Engineer: The target is a putative lipoprotein from Segatella baroniae, and the sequence shown may be one domain of it.
Target sequence: MLFKQNIFLLSLFLLATSCGHSHGDGREKVLDGFADAYFNYDFQTAAQFCSPESSKWLRYEASQMTQADVDRLASKGFGAAHSIVDVENLSDSLAQYTLDVNDYYATAALDSVGRVVDHMLFKVSLRRRNNNWEVVLDSPLRPYKPYQNK
Starting binder sequence: SKEMKEILKIFEKIQKIMKKILRKLKKLVEKNPKDEKLKKAYENLKEIFEDFSFELLILMQKDLKNQ

A model of the two together, with the target as the first chain:
């Protein structure tokens, strides 16, 4: 109980120090909720912000994690934070954000040993459906690497 | 708890075995690309594996929070 309270308070503190762009509307609230969960490997909570068809990719990502990844996540002591560094409005109902994720744990499946990385860029798409915004995953989220591997 | 950690160790072993089975089955599907029954069996087992892994992750995370 007390140990879990200390981890929870530390995570809240880190979230409070994460300065990002000003939030425009409910779209960014959905994005922030998704990112806070997804990049801290809380896929059950992340699913609440996603389209129903996206859940299979959360389950796929879970299948790539090992007990060693879970143990390393616990030992880092604080969560990943994010900030919005770009937005592209593709239509009235489709937007793509570029997030800078700080203190991101890259699993052994993504990085050969599993390690915390200071900065990692990701592109996350949102769709408006029935006047509500939701995250849409059509593949596993992978680091966005501009001008690498040309 | 001690009981949960023992259960998690068993589930992790099962996950590793399922992963090995999926690797072998994937190779067999690749060698027999027109065998639709085999391909469907692989896809179904892959979904079962992913669902199992999702629940396993939830249990691992709960065990750490209860420490």
């Amino acid at each position: 109980m007390l140990f879990k309270q200390n981890i929870f308070l530390l995570s809240l503190f880190l979230l409070a120090t994460s300065c990002g762009h000003s939030h425009g509307d409910g779209r960014e609230k959905v994005l922030d909720g998704f990112a806070d969960a997804y990049f801290n490997y809380d896929f059950q909570t992340a699913a609440q912000f996603c389209s129903p068809e996206s859940s299979k990719w959360l389950r796929y990502e879970a299948s790539q994690m090992t007990q060693a990844d879970v143990d390393r996540l616990a030992s880092k002591g604080f969560g990943a934070a994010h900030s919005i560094v770009d937005v592209e409005n593709l239509s009235d109902s489709l937007a793509q954000y570029t997030l800078d994720v700080n203190d991101y744990y890259a699993t052994a499946a993504l990085d050969s040993v599993g390690r915390v990385v200071d900065h990692m860029l990701f592109k996350v798409s949102l769709r408006r459906r029935n006047n509500n915004w939701e995250v849409v995953l059509d593949s596993p989220l992978r680091p966005y690497k501009p001008y690498q591997n040309k | 708890s001690k009981e949960m950690k023992e259960i998690l160790k068993i589930f992790e072993k099962i996950q590793k075995i399922m992963k090995k089975i999926l690797r072998k089955l994937k190779k067999l599907v690749e060698k027999n690309p027109k065998d639709e029954k085999l391909k469907k069996a692989y896809e179904n087992l892959k979904e079962i594996f992913e669902d199992f892994s999702f629940e396993l992750l939830i249990l691992m995370q709960k065990d750490l929070k209860n420490q």

Analyst: Everything discussed here, structures and outcomes alike, is a computer prediction; no assay has measured any of it.

Engineer: The starting design is the first template. What happens with two changes together, Gln15 to Trp in the binder's helix 1 and Phe54 to Leu in its helix 2?

Analyst: The pair is predicted to boost binding by a large margin, so this variant becomes the template. Gln15 only grazes the target's Ser63 and Met65, while Trp15 lies firmly against Met65 and Thr66. Phe54 covers the target's Phe43, Gln44, Leu58, Arg59 and Ala62; the smaller Leu54 keeps Phe43, Arg59 and Ala62. A likely contributor is the larger surface of Trp, but the two changes aren't separated.

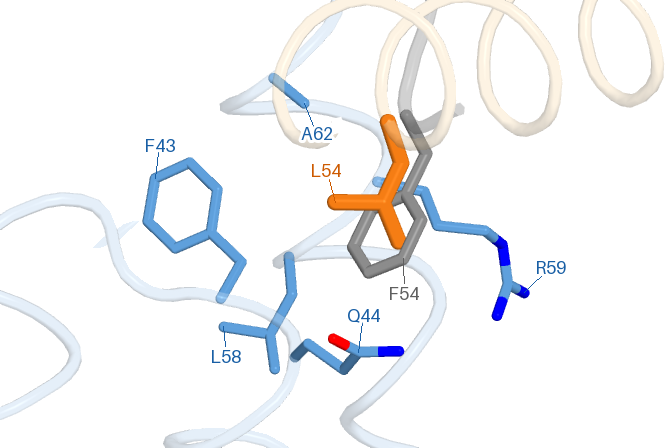
Phe54 to Leu in the binder, with the old side chain in gray, the new one in orange and target residues Phe43, Gln44, Leu58, Arg59 and Ala62 in blue. These views use one predicted model apiece and draw its polar contacts as dashes; the text counts only contacts that most of the models share.

Engineer: Next, Glu12 to Ser and Trp15 to Met in helix 1, with Glu50 to Asp in helix 2?

Analyst: This variant is computed to be strongly unfavorable, and the template stays. Glu12 rests on the target's Gln67, and Ser12 loses that contact. Met15 has no lasting contact where Trp15 held Met65 and Thr66. Asp50, though, keeps Glu50's contacts with Arg59 and Tyr60 and adds a hydrogen bond to Ser63. The losses in helix 1 therefore look the likelier cause, though that is an inference.

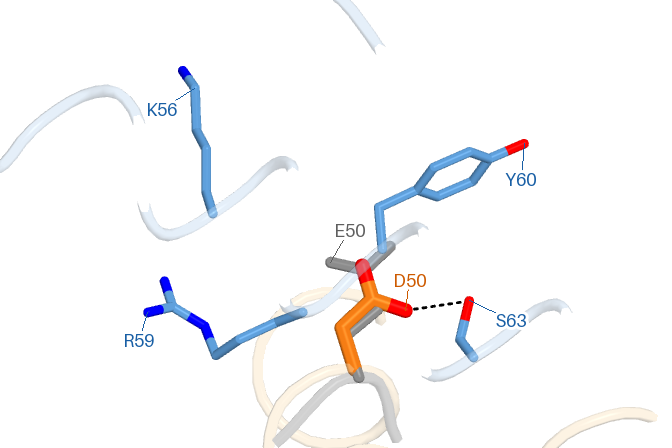
Glu50 to Asp in the binder, beside target residues Lys56, Arg59, Tyr60 and Ser63.

Engineer: What about Trp15 to His, Glu50 to Asn and Glu55 to Val?

Analyst: It is predicted to bind much more weakly, so nothing is carried forward. His15 merely brushes Ser63, and the unchanged Glu12 loses its hold on Gln67. Asn50 still touches Arg59 and gains a hydrogen bond to Ser63, but gives up Tyr60. Residue 55 meets no target residue before or after. The smaller His probably covers less than Trp at position 15, which may explain part of the drop.

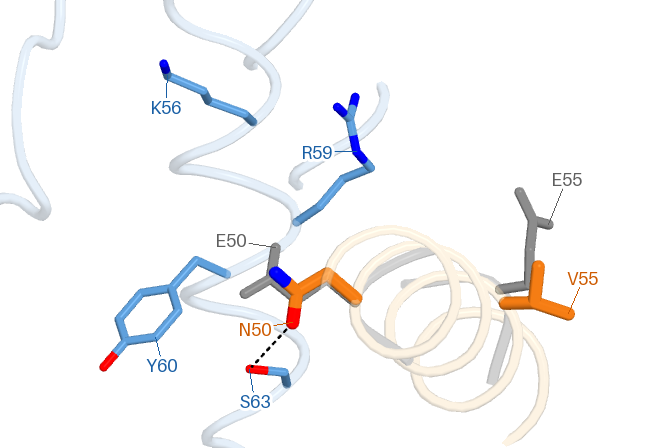
Glu50 to Asn and Glu55 to Val in the binder, with target residues Lys56, Arg59, Tyr60 and Ser63.

Engineer: Now two changes in helix 2: Leu54 to Glu and Met60 to Tyr?

Analyst: Together they are predicted to diminish binding severely, and the template is kept. The model can't place this variant reliably on the target, so its new contacts can't be read. In the template, Leu54 lies against Phe43, Arg59 and Ala62, and Met60 against Val70. A charged Glu is probably a poor match for Phe43 and Ala62, but Tyr60 may share the blame.

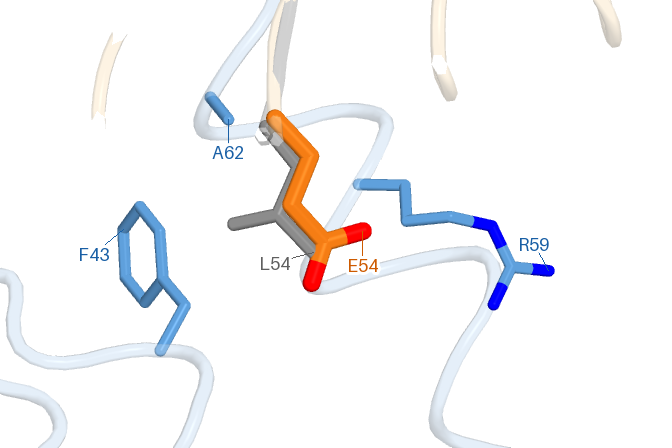
Leu54 to Glu in the binder, with the variant laid onto the earlier design's pose near target residues Phe43, Arg59 and Ala62.

Engineer: Suppose Phe49 becomes His, Asp51 becomes Glu and Ile58 becomes Asn, all in helix 2?

Analyst: The trio is computed to be highly unfavorable; the template doesn't move. His49 has only a light touch on Ser63, where Phe49 packs properly. Glu51 stays against Arg59 but without Asp51's salt bridge. Asn58 keeps Ile58's contact with Gln44 and adds a hydrogen bond to it. Elsewhere, Lys19 gains a hydrogen bond to the backbone of Met65, and Glu50 reaches Ser63. With gains and losses this mixed, the contacts don't account for so large a drop.

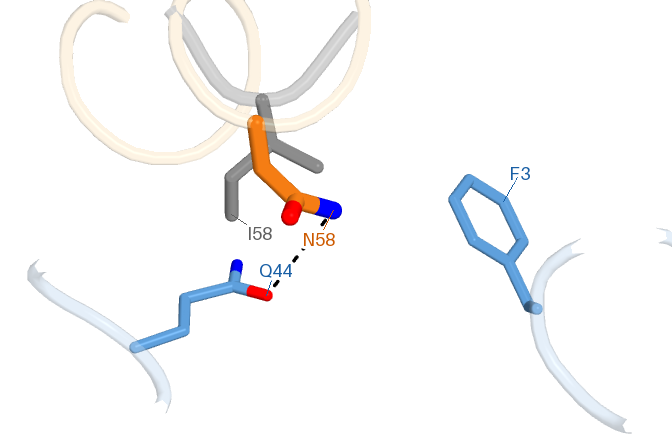
Ile58 to Asn in the binder, with target residues Phe3 and Gln44.

Engineer: And Glu50 to Lys with Ile58 to Val?

Analyst: Binding is predicted to be far weaker, and the template remains in place. No dependable placement comes out for the pair. What is at stake is Glu50's contact with Arg59 and Tyr60, and Ile58's with Gln44. Lys50 would put a positive charge near the positive Arg59, a plausible source of trouble, though the change at 58 can't be excluded.

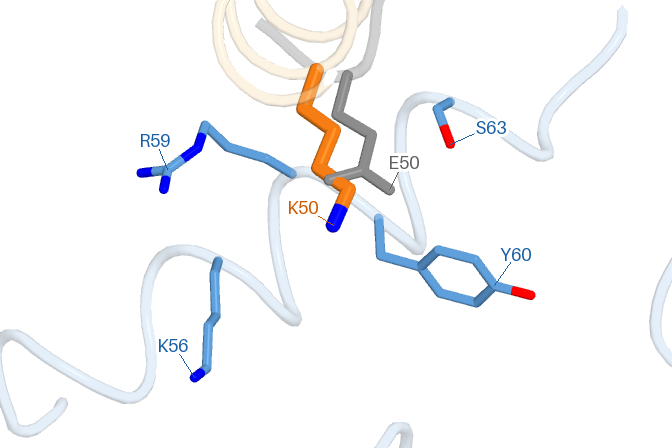
Glu50 to Lys in the binder, beside target residues Lys56, Arg59, Tyr60 and Ser63.

Engineer: Keep Glu50 to Lys, but pair it with Leu57 to Ala?

Analyst: This too is predicted to diminish binding greatly, and isn't adopted. Again the predicted placement is too uncertain to interpret. Leu57 normally fills space against the target's Phe43, Ala62 and Met65, and Ala has far less side chain to do that with. Lys50 has now accompanied two large losses, each time with a partner that might contribute.

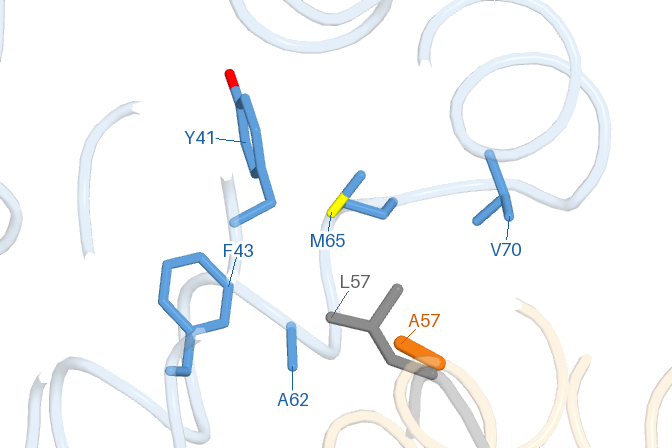
Leu57 to Ala in the binder, with the variant laid onto the earlier design's pose near target residues Tyr41, Phe43, Ala62, Met65 and Val70.

Engineer: Try Glu3 to Ile and Lys19 to Arg in helix 1, plus Asp51 to Ser in helix 2?

Analyst: This variant is predicted to bind more tightly, by a plain margin, and it becomes the new template. The contacts don't explain why. Residue 3 meets no target residue either way, and Arg19 adds only a faint touch on Thr66. Ser51 actually gives up Asp51's salt bridge with Arg59, leaving a slight contact. At the least, that salt bridge doesn't seem essential.

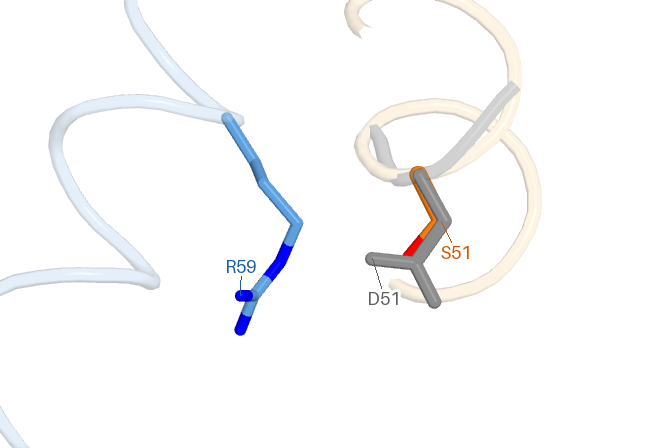
Asp51 to Ser in the binder, facing target residue Arg59.

Engineer: From this template, Trp15 to Leu, Phe49 to Leu and Leu64 to Trp?

Analyst: The combination is computed to be very unfavorable, so the template holds. Leu15 loses the contact Trp15 has with Thr66, and Leu49 barely meets Ser63. Trp64 does the opposite, extending Leu64's contact with Ala74 to Val70 and Leu73. Arg19 also gains a hydrogen bond to the backbone of Ser63. The larger side chain at 64 evidently doesn't compensate, perhaps because two aromatic contacts weaken elsewhere.

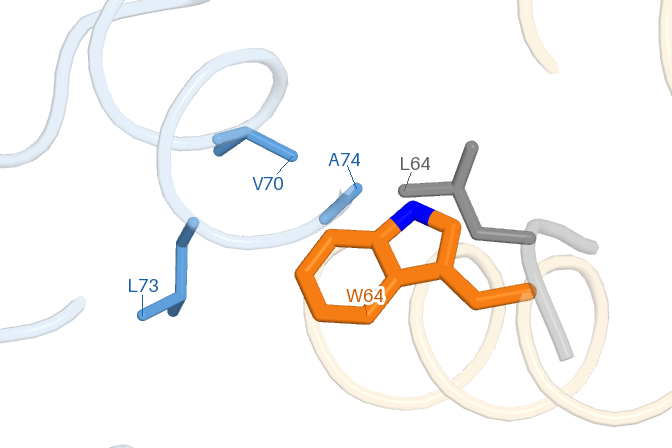
Leu64 to Trp in the binder, with target residues Val70, Leu73 and Ala74.

Engineer: How about Glu12 to Lys, Ser51 to Tyr and Leu57 to Val?

Analyst: It is predicted to bind more weakly, a plain loss rather than a drastic one, and the template stays. Lys12 keeps Gln67 and adds a hydrogen bond to it. Tyr51 packs on Arg59 and hydrogen-bonds to it, where Ser51 scarcely touches. Val57 keeps Ala62 and Met65 but loses Phe43, and Ser53 loses Ala62. The shorter Val is a reasonable suspect, since the other two changes gain contacts.

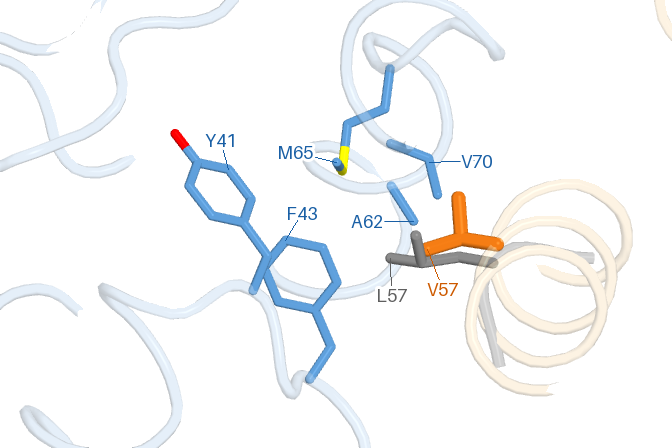
Leu57 to Val in the binder, with target residues Tyr41, Phe43, Ala62, Met65 and Val70.

Engineer: Then three helix 2 changes: Phe49 to Ile, Leu54 to Ile and Leu64 to Ala?

Analyst: Binding is predicted to fall sharply, and the template is unchanged. Ile49 only skims Ser63. Ile54 holds Phe43 and Arg59 and picks up Gln44 and Leu58, but loses Ala62. Ala64 leaves light touches on Val70, Asp71 and Ala74 in place of Leu64's firmer contact with Ala74. Trp15 gains Ser63, Met60 gains Gln67, and Ser53 gains a hydrogen bond to the backbone of Arg59. The loss of aromatic surface at 49 may matter, but nothing here isolates it.

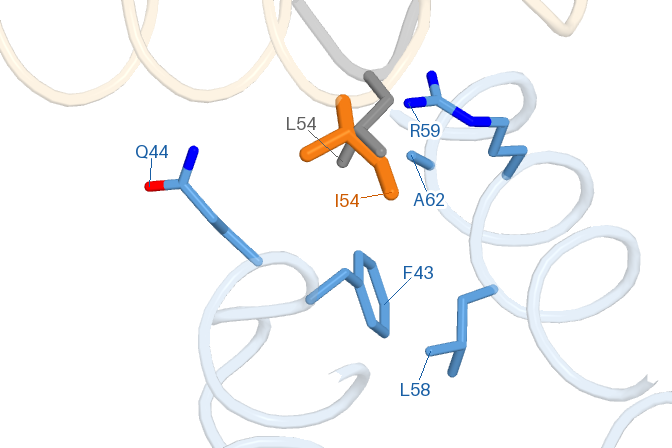
Leu54 to Ile in the binder, with target residues Phe43, Gln44, Leu58, Arg59 and Ala62.

Engineer: Leu64 to Ala again, now with Glu6 to Lys and Phe11 to Leu in helix 1?

Analyst: This set is predicted to boost binding plainly, and the variant replaces the template. Residues 6 and 11 have no lasting target contact before or after. Ala64 retains slight touches on Val70 and Ala74. Arg19 now packs on Leu110 and Met60 on Gln67, while Ser53 loses Ala62. Those two gains may help, but the contacts don't show which change brings them. Ala64 is evidently tolerable in this company.

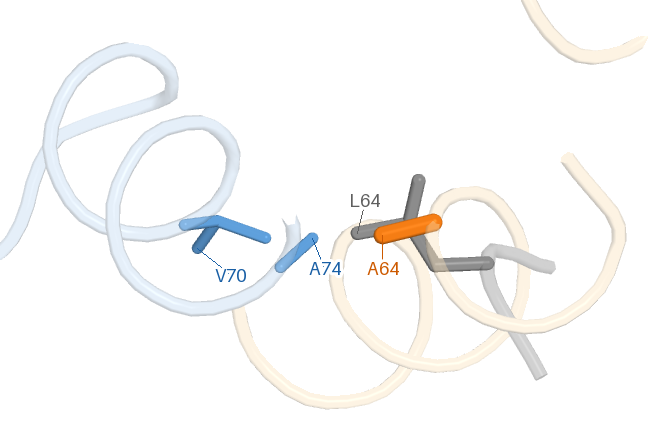
Leu64 to Ala in the binder, with target residues Val70 and Ala74.

Engineer: From the updated template, Leu8 to Ile in helix 1 and Glu50 to His in helix 2?

Analyst: The pair is computed to be neither favorable nor unfavorable, so the template is retained. Ile8 touches Gln67 as faintly as Leu8 does. His50 keeps both Arg59 and Tyr60, which may be why the change costs so little. Arg19 loses its contact with Leu110, with no visible penalty.

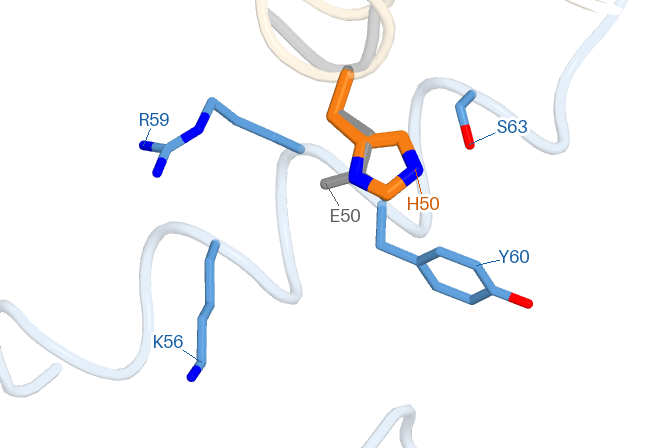
Glu50 to His in the binder, paired here with Leu8 to Ile, beside target residues Lys56, Arg59, Tyr60 and Ser63.

Engineer: The same Glu50 to His, with Lys2 to Glu and Phe52 to Tyr?

Analyst: Predicted binding is essentially level with the template, which stays. His50 packs on Arg59 and Tyr60 and also reaches Ser63. Residues 2 and 52 have no steady target contact in either form, so their small effect is unsurprising. Arg19 again leaves Leu110.

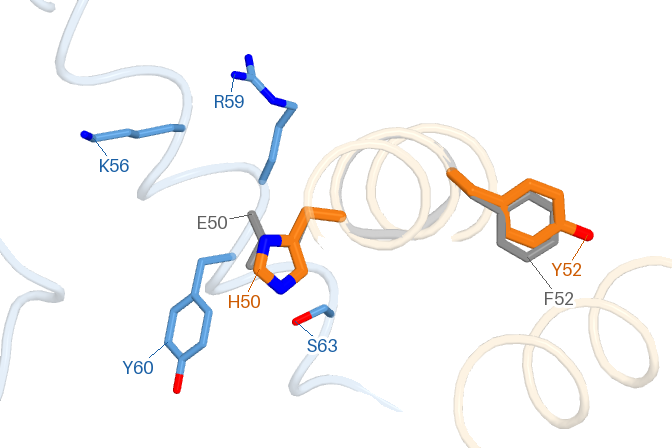
Glu50 to His and Phe52 to Tyr in the binder, with target residues Lys56, Arg59, Tyr60 and Ser63.

Engineer: And Glu50 to His with Lys26 to Glu in helix 1?

Analyst: No meaningful shift in binding is predicted, and the template carries on. His50 once more holds Arg59 and Tyr60. Residue 26 stays clear of the target despite its reversed charge, and Arg19 loses Leu110. His at 50 looks like a workable substitute, not an improvement.

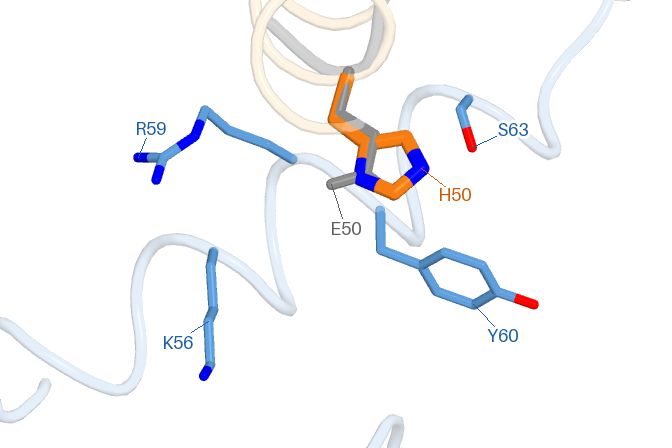
Glu50 to His in the binder, paired here with Lys26 to Glu, beside target residues Lys56, Arg59, Tyr60 and Ser63.

Engineer: Further along helix 2, Met60 to His, Gln61 to Leu and Lys65 to Trp?

Analyst: This variant is predicted to bind far more weakly and is set aside. His60 hydrogen-bonds to Gln67 and keeps Val70. Leu61 loses Gln61's hydrogen bond to the backbone of Tyr41 and its packing on Val70, leaving faint touches on Tyr41 and Leu73. Trp65 finds no steady contact. Leu's side chain can't form hydrogen bonds, so position 61 is a likely weak point, even though Glu12, Glu50 and Ser53 gain contacts elsewhere.

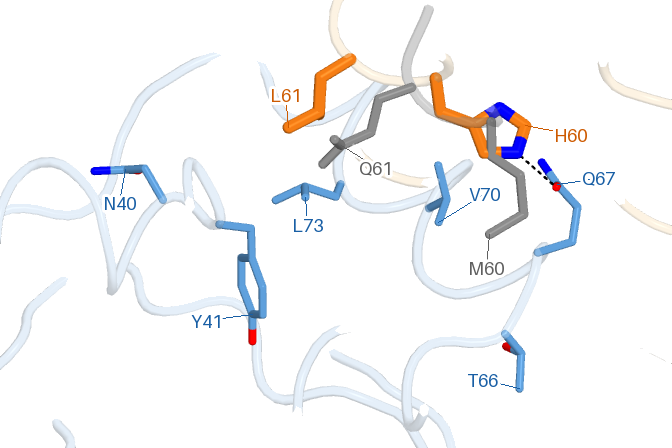
Met60 to His and Gln61 to Leu in the binder, with target residues Asn40, Tyr41, Thr66, Gln67, Val70 and Leu73.

Engineer: What of Glu12 to Tyr, Arg19 to Phe and Met60 to Phe?

Analyst: The three are computed to be markedly unfavorable together; the template stands. Tyr12 packs on Gln67 and hydrogen-bonds to its backbone, and Phe60 keeps Met60's contacts with Gln67 and Val70. Phe19 loses Leu110, but earlier variants lose that contact without harm. The contacts leave this result unexplained.

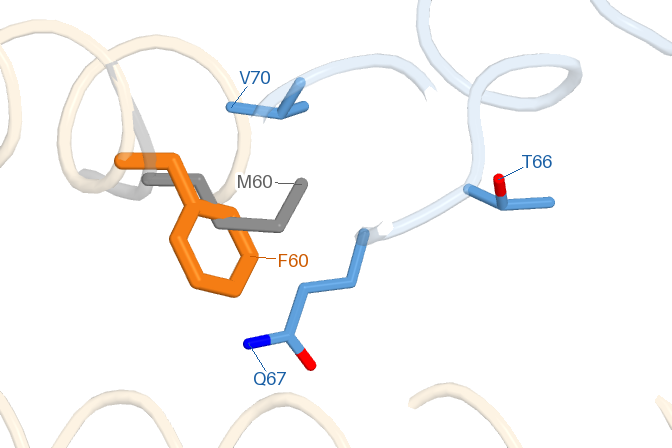
Met60 to Phe in the binder, with target residues Thr66, Gln67 and Val70.

Engineer: Phe49 to Tyr, Leu57 to Gly and Gln61 to Asn?

Analyst: Binding is predicted to drop heavily, and the template is kept. The variant has no trustworthy placement. The template's contacts at risk are Phe49 on Ser63, Leu57 on Phe43, Ala62 and Met65, and Gln61 with Tyr41's backbone and Val70. Gly57 has no side chain to fill Leu57's space, a probable part of the problem.

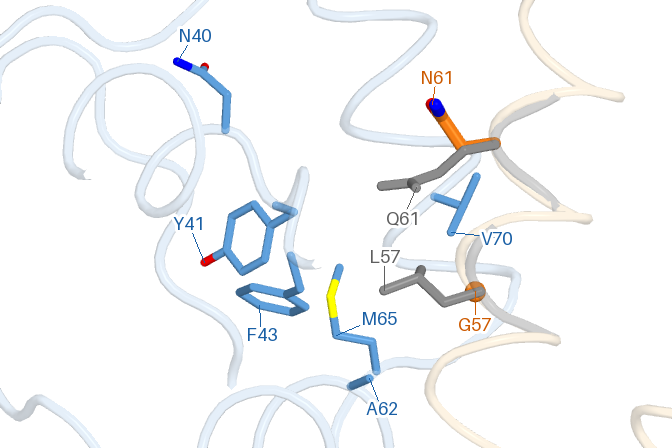
Gln61 to Asn and Leu57 to Gly in the binder, with the variant laid onto the earlier design's pose near target residues Asn40, Tyr41, Phe43, Ala62, Met65 and Val70.

Engineer: Glu12 to Asp and Trp15 to Lys in helix 1, with Lys39 to Ile in helix 2?

Analyst: The outcome is predicted to be about even, so the template isn't replaced. Asp12 loses Glu12's faint touch on Gln67, and residue 39 has no steady contact either way. Lys15 gives up Trp15's packing on Leu110 but packs on Ser63 and hydrogen-bonds to the backbone of Ser63 and Met65. Arg19 swaps Leu110 for a hydrogen bond to Ser63's backbone. These polar contacts may offset what Trp15 provided.

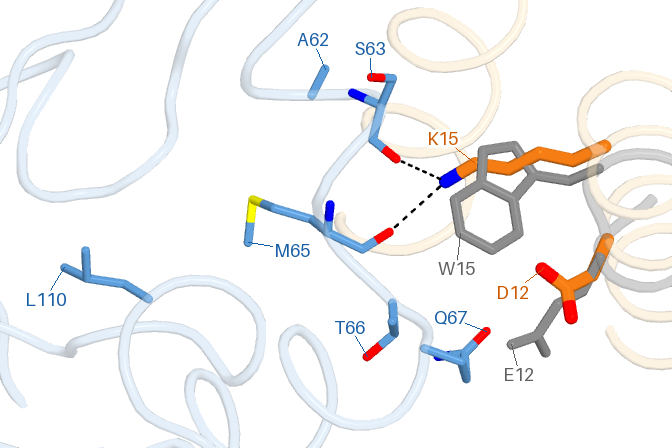
Trp15 to Lys and Glu12 to Asp in the binder, with target residues Ala62, Ser63, Met65, Thr66, Gln67 and Leu110.

Engineer: Which design comes out best overall?

Analyst: The current template, first reached with Glu6 to Lys, Phe11 to Leu and Leu64 to Ala. It also carries Glu3 to Ile, Gln15 to Trp, Lys19 to Arg, Asp51 to Ser and Phe54 to Leu, and is predicted to bind far more tightly than the starting design.
Best design sequence: SKIMKKILKILEKIWKIMRKILRKLKKLVEKNPKDEKLKKAYENLKEIFESFSLELLILMQKDAKNQ

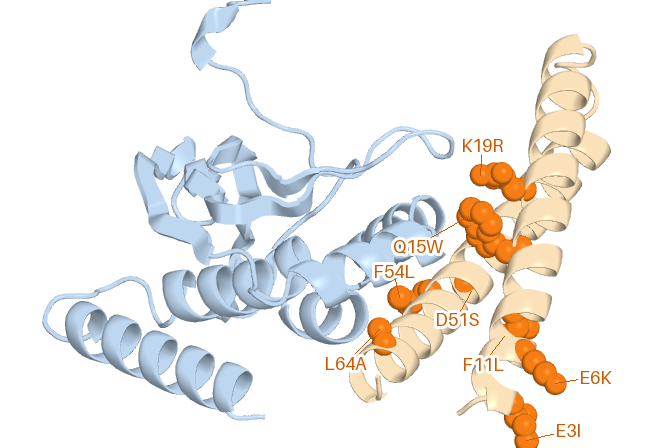
The whole final complex, with the target in pale blue, the binder in pale orange and the side chains that differ from the start as orange spheres.

Engineer: What does this target want from a binder?

Analyst: The predictions favor a helix 2 that lays a greasy strip along the target's helices. Leu57 is its clearest element: Ala, Val and Gly all accompany losses there, so a full-sized Leu against Phe43, Ala62 and Met65 is the safe choice. Leu54 suits the neighboring patch, while Glu and Ile each appear in much weaker variants. Phe49, Ile58 and Met60 are also best left alone, though every change there came with others.

Around that strip, polarity should be placed with care. Gln61, bonded to Tyr41's backbone, is worth keeping. Beside Arg59, position 50 favors Glu or His, and Lys is best avoided. Position 51 does well with Ser, so a salt bridge to Arg59 isn't required.

In helix 1, position 15 needs a side chain that maintains contact near Ser63, Met65, Thr66 or Leu110. Trp does so, and Lys appears to in the latest template; Met, His and Leu accompany large losses. Arg19 fits the better designs, but its contact with Leu110 seems dispensable. At position 64, Ala is acceptable and greater bulk has no demonstrated benefit. More contacts don't guarantee stronger predicted binding: several variants gain hydrogen bonds and still fall behind.